# Mutations in a minibinder against a Lactobacillaceae thioredoxin domain-containing protein

The binder covered a largely helical surface of a thioredoxin domain-containing protein from Lactobacillaceae, where phenylalanine, proline and leucine side chains lay beside a glutamate and several glutamines. The 69-residue starting design met this surface mainly through its third helix.

Target sequence: MEFYQPSKHTDAQLQAAIQDHPKVIVFLQADWCGDCKAIKPFVKELRQLAEQKGAFWIDADRDANIEFAKEQGLRGIPAFILFDQGQQKAHIGNGERLAPQAVQAWLAQEL

Starting binder: SYDPREVFKRFWEKNMHLPEEELEREFERFLRESEEEMRRRGMSEEEIEENLYLMRNWFVIRKAIYRNQ

Structure prediction before any mutation:
């Protein structure tokens, strides 16, 4: 079975993506995070849904991107963060296990 | 061995063009048949529940990708 493998990016690359695209989804996670592991079987499809609706998708790591993560004011991981015109518009995830249906519905609502 | 993503992919490719009501009925049948097959293979209850959970969620997301445009 094929699993989603998050890509690595610097904080500068995250900020550039947020500024360069009208709508951006940031997937904030970590490999050690059990709740992140629970959502990963669905992330390939969730990403496809977001991209179909016109969002640019970029992965972030809670540890590698700790300064970026702190700036977002989130309560934990996994998190999916929507940036609209360079500003955080919405997020889903507060450090609890996320149902894939909740993320799908959130994407449909926000995009 | 049993690969739930490949099993679901085959179901999806065969049925994705059906009217919504028929698609739902075929998915319910697919889940029942899949559960029976996993039991015949001697898979644990935990494994079966996990695979059905994956398939249910893939179905919801795939419908959003391909049918809610």
């Amino acid at each position: 079975m094929e699993f989603y493998q998050p890509s690595k990016h610097t904080d500068a690359q995250l900020q550039a993506a947020i500024q360069d695209h009208p709508k951006v989804i940031v997937f904030l996670q970590a490999d050690w995070c059990g709740d992140c592991k629970a959502i990963k079987p669905f992330v390939k499809e969730l990403r496809q849904l977001a991209e179909q609706k016109g969002a640019f998708w970029i992965d972030a790591d809670r540890d590698a991107n700790i300064e970026f993560a702190k700036e977002q004011g989130l309560r934990g991981i996994p998190a999916f963060i929507l940036f609209d015109q360079g500003q955080q518009k919405a997020h889903i995830g507060n450090g609890e296990r996320l149902a894939p249906q909740a993320v799908q519905a959130w994407l449909a609502q926000e995009l | 061995s049993y690969d739930p993503r490949e099993v679901f992919k085959r179901f999806w490719e065969k049925n994705m063009h059906l009217p919504e009501e028929e698609l739902e009925r075929e998915f319910e049948r697919f889940l029942r048949e899949s559960e029976e097959e996993m039991r015949r293979r001697g898979m644990s209850e935990e494994e079966i529940e996990e695979n059905l959970y994956l398939m249910r969620n893939w179905f919801v997301i795939r419908k959003a990708i391909y049918r809610n445009q």

All structures and outcomes were computed rather than measured, each variant being judged by how a structure prediction model scored its interface. Each step mutated the parent sequence, meaning the best design up to that point.

## Valine in place of Ile65

With valine in place of Ile65, in helix 3, the modelled interface deteriorated. Isoleucine had packed against the target's Glu45, Gln48 and Leu49, with a backbone hydrogen bond to Gln52. Valine, one carbon smaller, kept all but the Glu45 contact. The binder's Arg62 gained packing there, apparently without compensating, and Ile65 was retained.

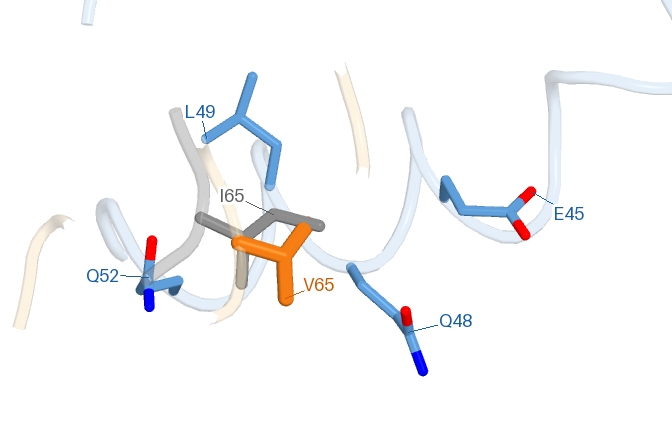
Valine (orange, new) in place of Ile65 (gray, old), with target residues Glu45, Gln48, Leu49 and Gln52 in blue. These views use one predicted model apiece and draw its polar contacts as dashes; some don't hold up in repeat predictions, and the text doesn't count them.

## Lysine in place of Arg5 and methionine in place of Leu54

Lysine in place of Arg5, together with methionine in place of Leu54, improved the modelled interface. In helix 1, Lys5 gave up arginine's salt bridge to target Glu45 and its hydrogen bond to the Pro41 backbone. In helix 3, Met54 still lay against target Pro41 and Phe42 but reached Phe3 instead of Met1. Its flexible chain may have suited this nonpolar patch, although neither mutation was tested alone. Both entered the parent sequence.

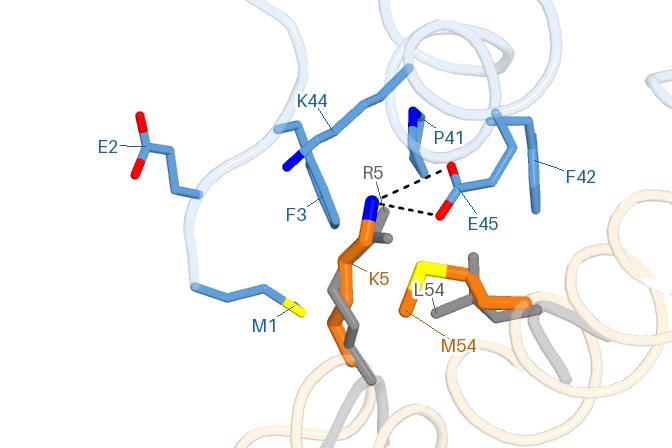
Lysine in place of Arg5 and methionine in place of Leu54, with target residues including Met1, Phe3, Pro41, Phe42 and Glu45.

## Glutamine in place of Arg62 and tryptophan in place of Tyr66

Glutamine in place of Arg62 and tryptophan in place of Tyr66 left the score essentially unchanged. Helix 3 lost a salt bridge to target Glu45 and a hydrogen bond to Gln48, while binder Asn68 gained packing against target Lys53. Those polar links may have mattered little, or their loss was offset. Neither mutation was kept.

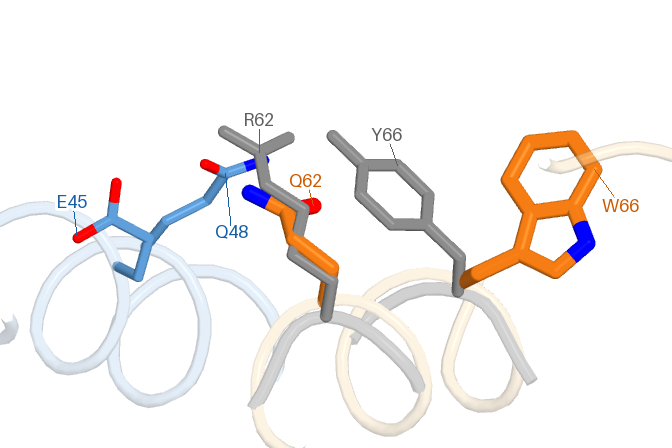
Glutamine in place of Arg62 and tryptophan in place of Tyr66, with target Glu45 and Gln48.

## Asparagine in place of Asp3 and leucine in place of Ile65

A variant with asparagine in place of Asp3 and leucine in place of Ile65 was far inferior by the score and was dropped. Binder position 3, in a loop, only grazed target Met1 in either form. Leu65, like valine, lost the packing on target Glu45. The binder's Tyr53 also left target Phe42, while its Asn57 gained a hydrogen bond to the backbone of target Gln101. Leucine's different branching seemed the likelier cause, but was not isolated.

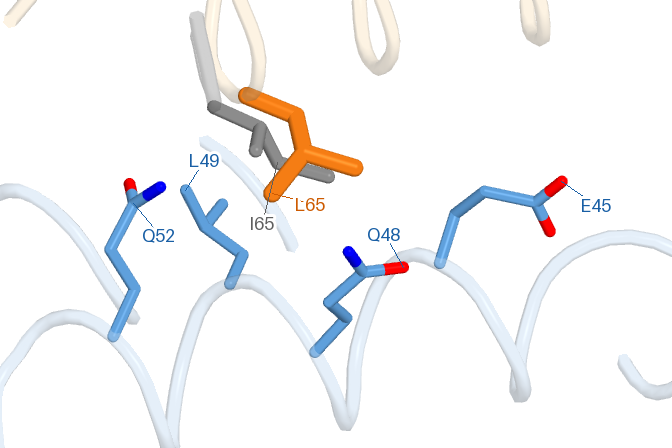
Leucine in place of Ile65, with target Glu45, Gln48, Leu49 and Gln52.

## Tryptophan in place of Gln69

The modelled interface deteriorated with tryptophan in place of Gln69, so glutamine stayed. This final loop residue had only brushed target Gln104, and tryptophan found no stable partner. The contacts did not explain the decline.

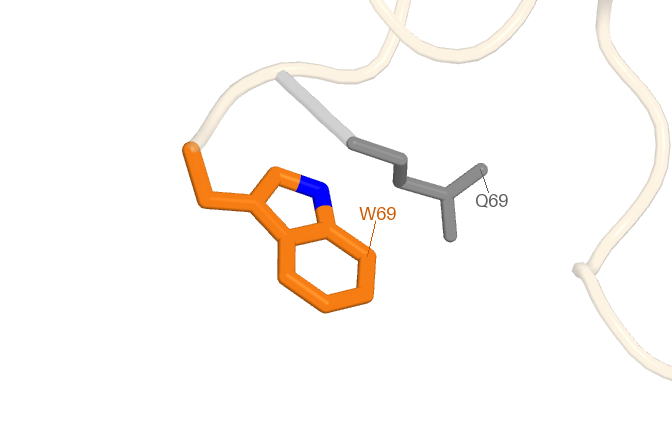
Tryptophan in place of Gln69, with the old binder laid onto the new pose and no target residue near enough to draw.

## Glutamine in place of Met54 and isoleucine in place of Trp58

Combining glutamine in place of Met54 with isoleucine in place of Trp58 gave a design inferior by the score. Gln54 lost target Phe3. Ile58, a turn further along helix 3, rested on target Phe42 and Glu45 but lacked tryptophan's hydrogen bond to the Pro41 backbone. Binder Pro4 also lost its packing against target Met1. Either mutation could have been responsible, and both were discarded.

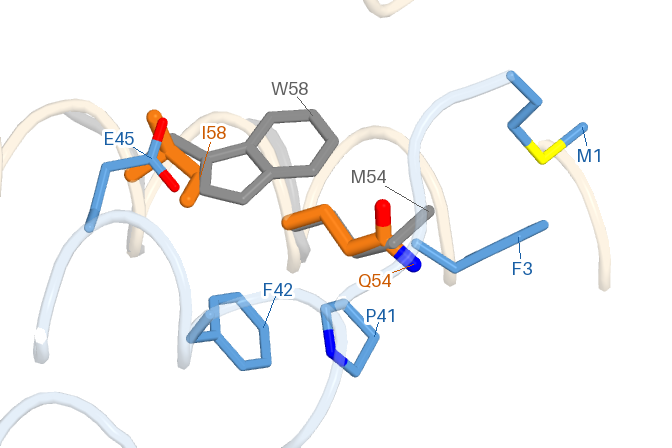
Isoleucine in place of Trp58 and glutamine in place of Met54, with target Met1, Phe3, Pro41, Phe42 and Glu45.

## Glutamine in place of Lys5

Glutamine in place of Lys5 made no appreciable difference to the score. Lysine had skimmed target Met1, Glu2, Lys44 and Glu45, whereas glutamine settled against Met1. A positive charge therefore seemed dispensable here, though the parent sequence kept lysine.

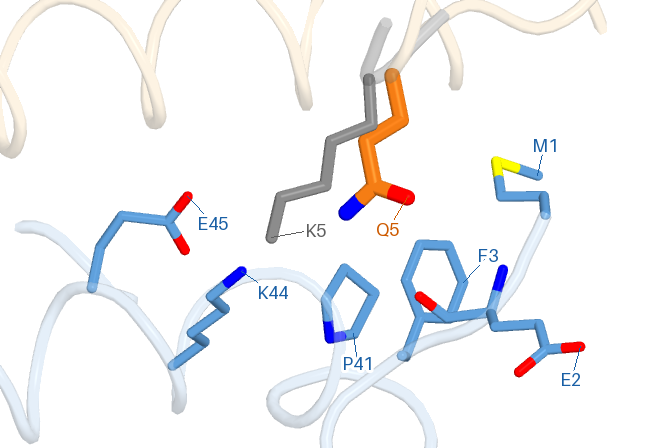
Glutamine in place of Lys5, with target residues including Met1, Glu2, Lys44 and Glu45.

## Valine in place of Trp58 and asparagine in place of Ile65

With valine in place of Trp58 and asparagine in place of Ile65, the modelled interface deteriorated sharply. The binder could not be placed reliably, so its new contacts were unknown. Removing large nonpolar side chains from both the Phe42 and Leu49 regions of the target plausibly left too little to hold it. The pair was rejected.

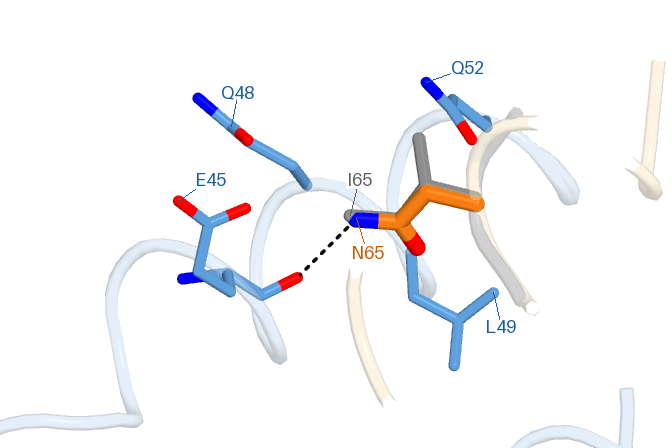
Asparagine in place of Ile65 in the double mutant, with target Glu45, Gln48, Leu49 and Gln52.

## Alanine in place of Ile65

Alanine in place of Ile65 proved far inferior by the score and was not kept. Its methyl group touched only target Leu49, and both the packing on Glu45 and Gln48 and the backbone hydrogen bond to Gln52 disappeared. Alanine was probably too small to span this stretch of target helix.

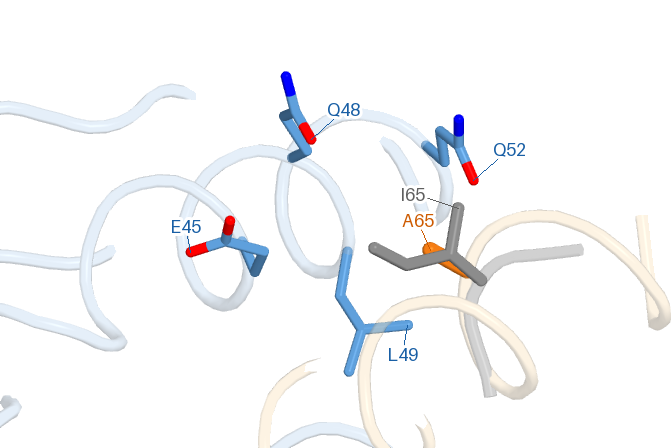
Alanine in place of Ile65, with target Glu45, Gln48, Leu49 and Gln52.

## Asparagine in place of Ile65

On its own, asparagine in place of Ile65 made the modelled interface deteriorate severely. It retained target Leu49 and formed a hydrogen bond to the Glu45 backbone, but lost isoleucine's other contacts. Binder Ala64 and Tyr66 also parted from target Leu49 and Gln48, respectively. A polar amide apparently could not replace broad nonpolar packing, and isoleucine remained.

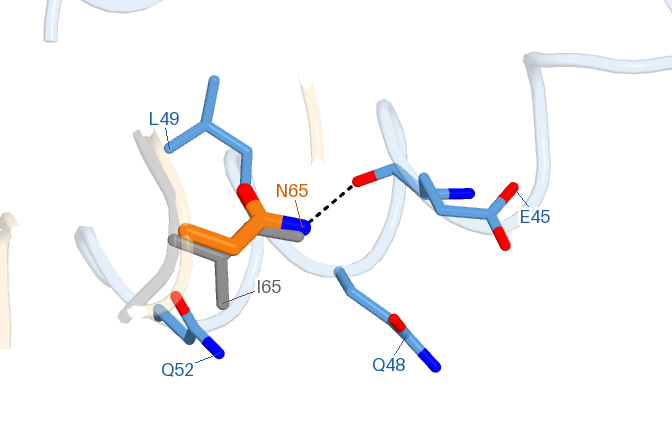
Asparagine in place of Ile65, with target Glu45, Gln48, Leu49 and Gln52.

## Tyrosine in place of Arg62

Tyrosine in place of Arg62 was superior by the score and joined the parent sequence. The salt bridge with target Glu45 gave way to packing against the same residue. Since glutamine had scarcely reached Glu45 in the earlier neutral pair, the gain probably came from the ring covering the glutamate's side chain rather than from removal of the charge.

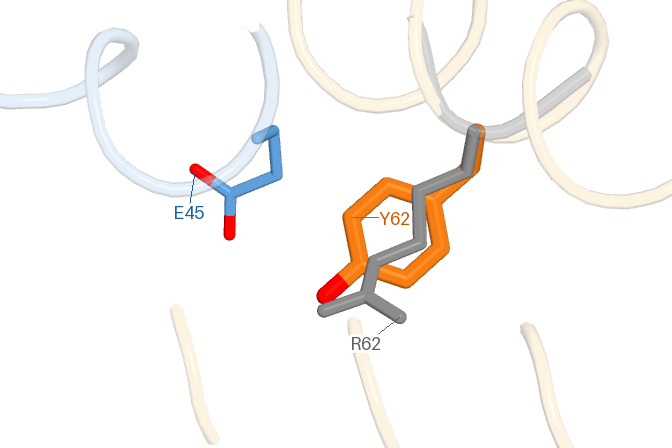
Tyrosine in place of Arg62, with target Glu45.

## Phenylalanine in place of Tyr53 and of Ala64

Phenylalanine in place of both Tyr53 and Ala64, in helix 3, caused a large deterioration of the modelled interface. Phe53 stayed on target Phe42. Phe64 kept alanine's contacts with target Leu49 and Gln104 and added Ala108, while binder Met54 lost target Met1. Extra bulk at position 64 may have altered how the helix sat. Neither mutation was carried forward.

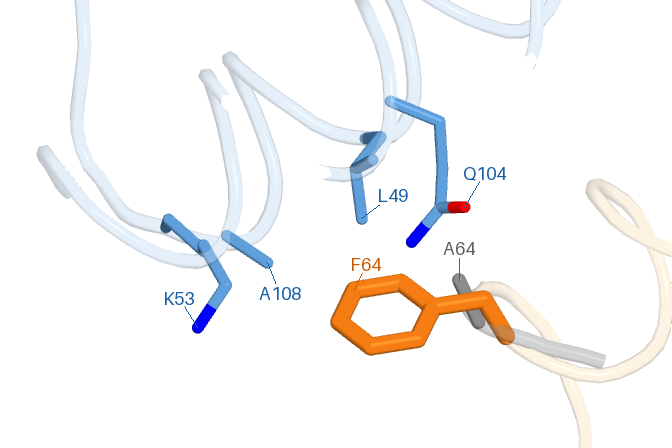
Phenylalanine in place of Ala64, with target Leu49, Lys53, Gln104 and Ala108.

## Phenylalanine in place of Tyr53 and leucine in place of Val60

The score held about level with phenylalanine in place of Tyr53 and leucine in place of Val60, and the parent sequence stood. Phe53 touched target Pro100 as well as Phe42, and Leu60 kept valine's contact with target Gln101, but binder Ile61 lost target Gln104. This pointed to Phe64 as the main liability in the preceding step, unless Leu60 masked a cost of Phe53.

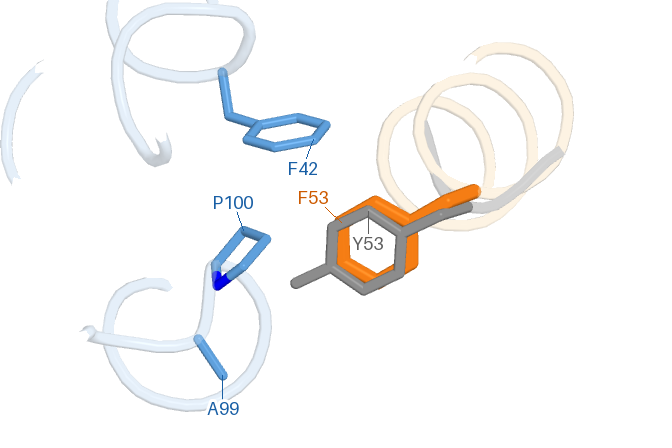
Phenylalanine in place of Tyr53, with target Phe42, Ala99 and Pro100.

## Asparagine in place of Trp58

By the score, asparagine in place of Trp58 was far inferior. It still touched target Phe42 but lost the hydrogen bond to the Pro41 backbone, and binder Pro4 and Met54 came away from target Met1 and Pro41, respectively. Tryptophan, which was retained, offered both a broad ring and a hydrogen bond donor, a combination that this site appeared to need and that no replacement supplied.

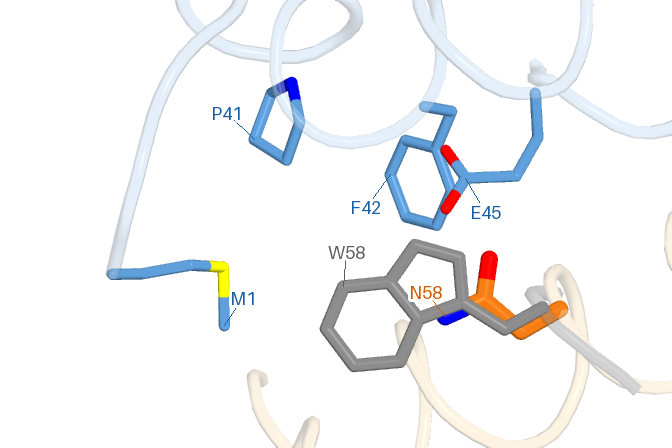
Asparagine in place of Trp58, with target Met1, Pro41, Phe42 and Glu45.

## Threonine in place of Ala64 and methionine in place of Ile65

The modelled interface deteriorated greatly with threonine in place of Ala64 and methionine in place of Ile65, and both were dropped. Thr64 exchanged packing on target Gln104 for a hydrogen bond. Met65 kept isoleucine's packing partners but lost the backbone hydrogen bond to target Gln52. Binder Ile61 lost target Leu46 and Gln104, and binder Met54 lost target Met1. New contacts from binder Trp58 to target Phe3 and from binder Tyr62 to target Glu45 did not compensate. Either mutation may have shifted the helix.

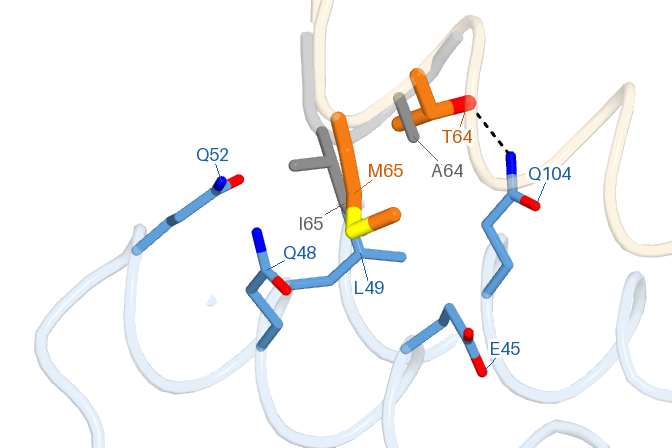
Methionine in place of Ile65 and threonine in place of Ala64, with target Glu45, Gln48, Leu49, Gln52 and Gln104.

## Glycine in place of Asn57

With glycine in place of Asn57, in helix 3, the modelled interface improved, and the mutation was kept. Asparagine had pressed against target Phe42 and Pro100, whereas glycine only grazed these and Gln101. The contacts alone did not explain the gain. Glycine usually destabilizes helices, but removing a polar amide from between nonpolar rings may have eased the fit.

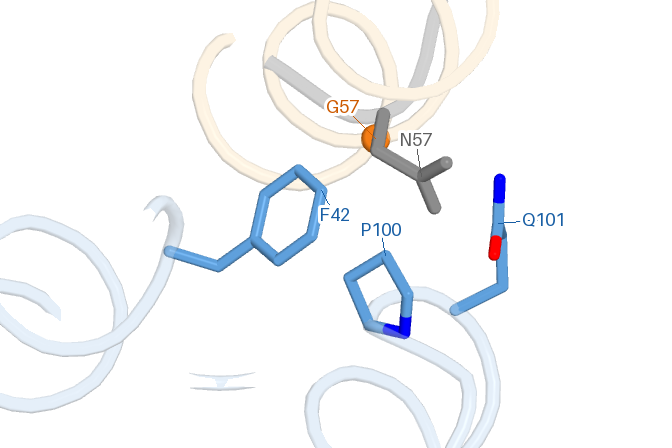
Glycine in place of Asn57, with target Phe42, Pro100 and Gln101.

## The final design and what the predictions favored

The best design carried lysine in place of Arg5, methionine in place of Leu54, glycine in place of Asn57 and tyrosine in place of Arg62. It was far superior to the start by the score. In its confidently predicted interface, Lys5 formed a salt bridge with target Glu45.

Final binder: SYDPKEVFKRFWEKNMHLPEEELEREFERFLRESEEEMRRRGMSEEEIEENLYMMRGWFVIYKAIYRNQ

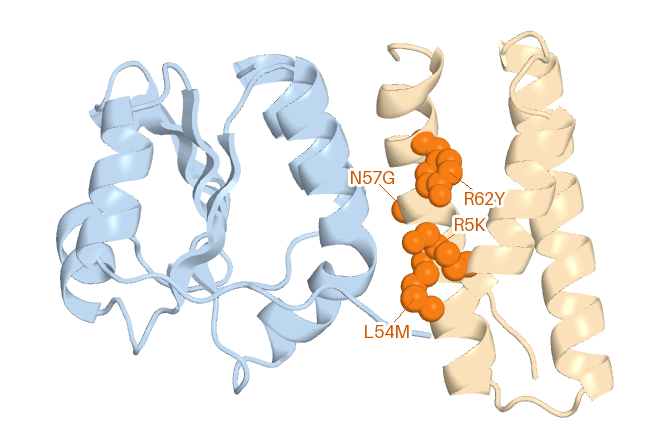
The final complex, with the target pale blue, the binder pale orange and side chains that differ from the start as orange spheres.

The predictions favored a largely nonpolar face on helix 3. At one end, binder Trp58 covered target Met1 and Phe42 and hydrogen bonded to the Pro41 backbone, supported by methionine at binder position 54 and an aromatic ring at 53. At the other, binder Ile65 spanned target Glu45, Gln48 and Leu49. Between them, binder Ile61, never mutated, lay against target Phe42, Glu45 and Leu46, and binder Val60 against target Gln101 and Gln104. Tyrosine was preferred to arginine at position 62, and glycine to asparagine at 57.

The changes to avoid were replacements of Trp58 or Ile65, since every variant lacking either was inferior, along with tryptophan at 69 and probably larger residues at 64, which were tried only in pairs. Overall, predicted binding appeared to depend more on closely fitting side-chain shapes than on salt bridges or added hydrogen bonds.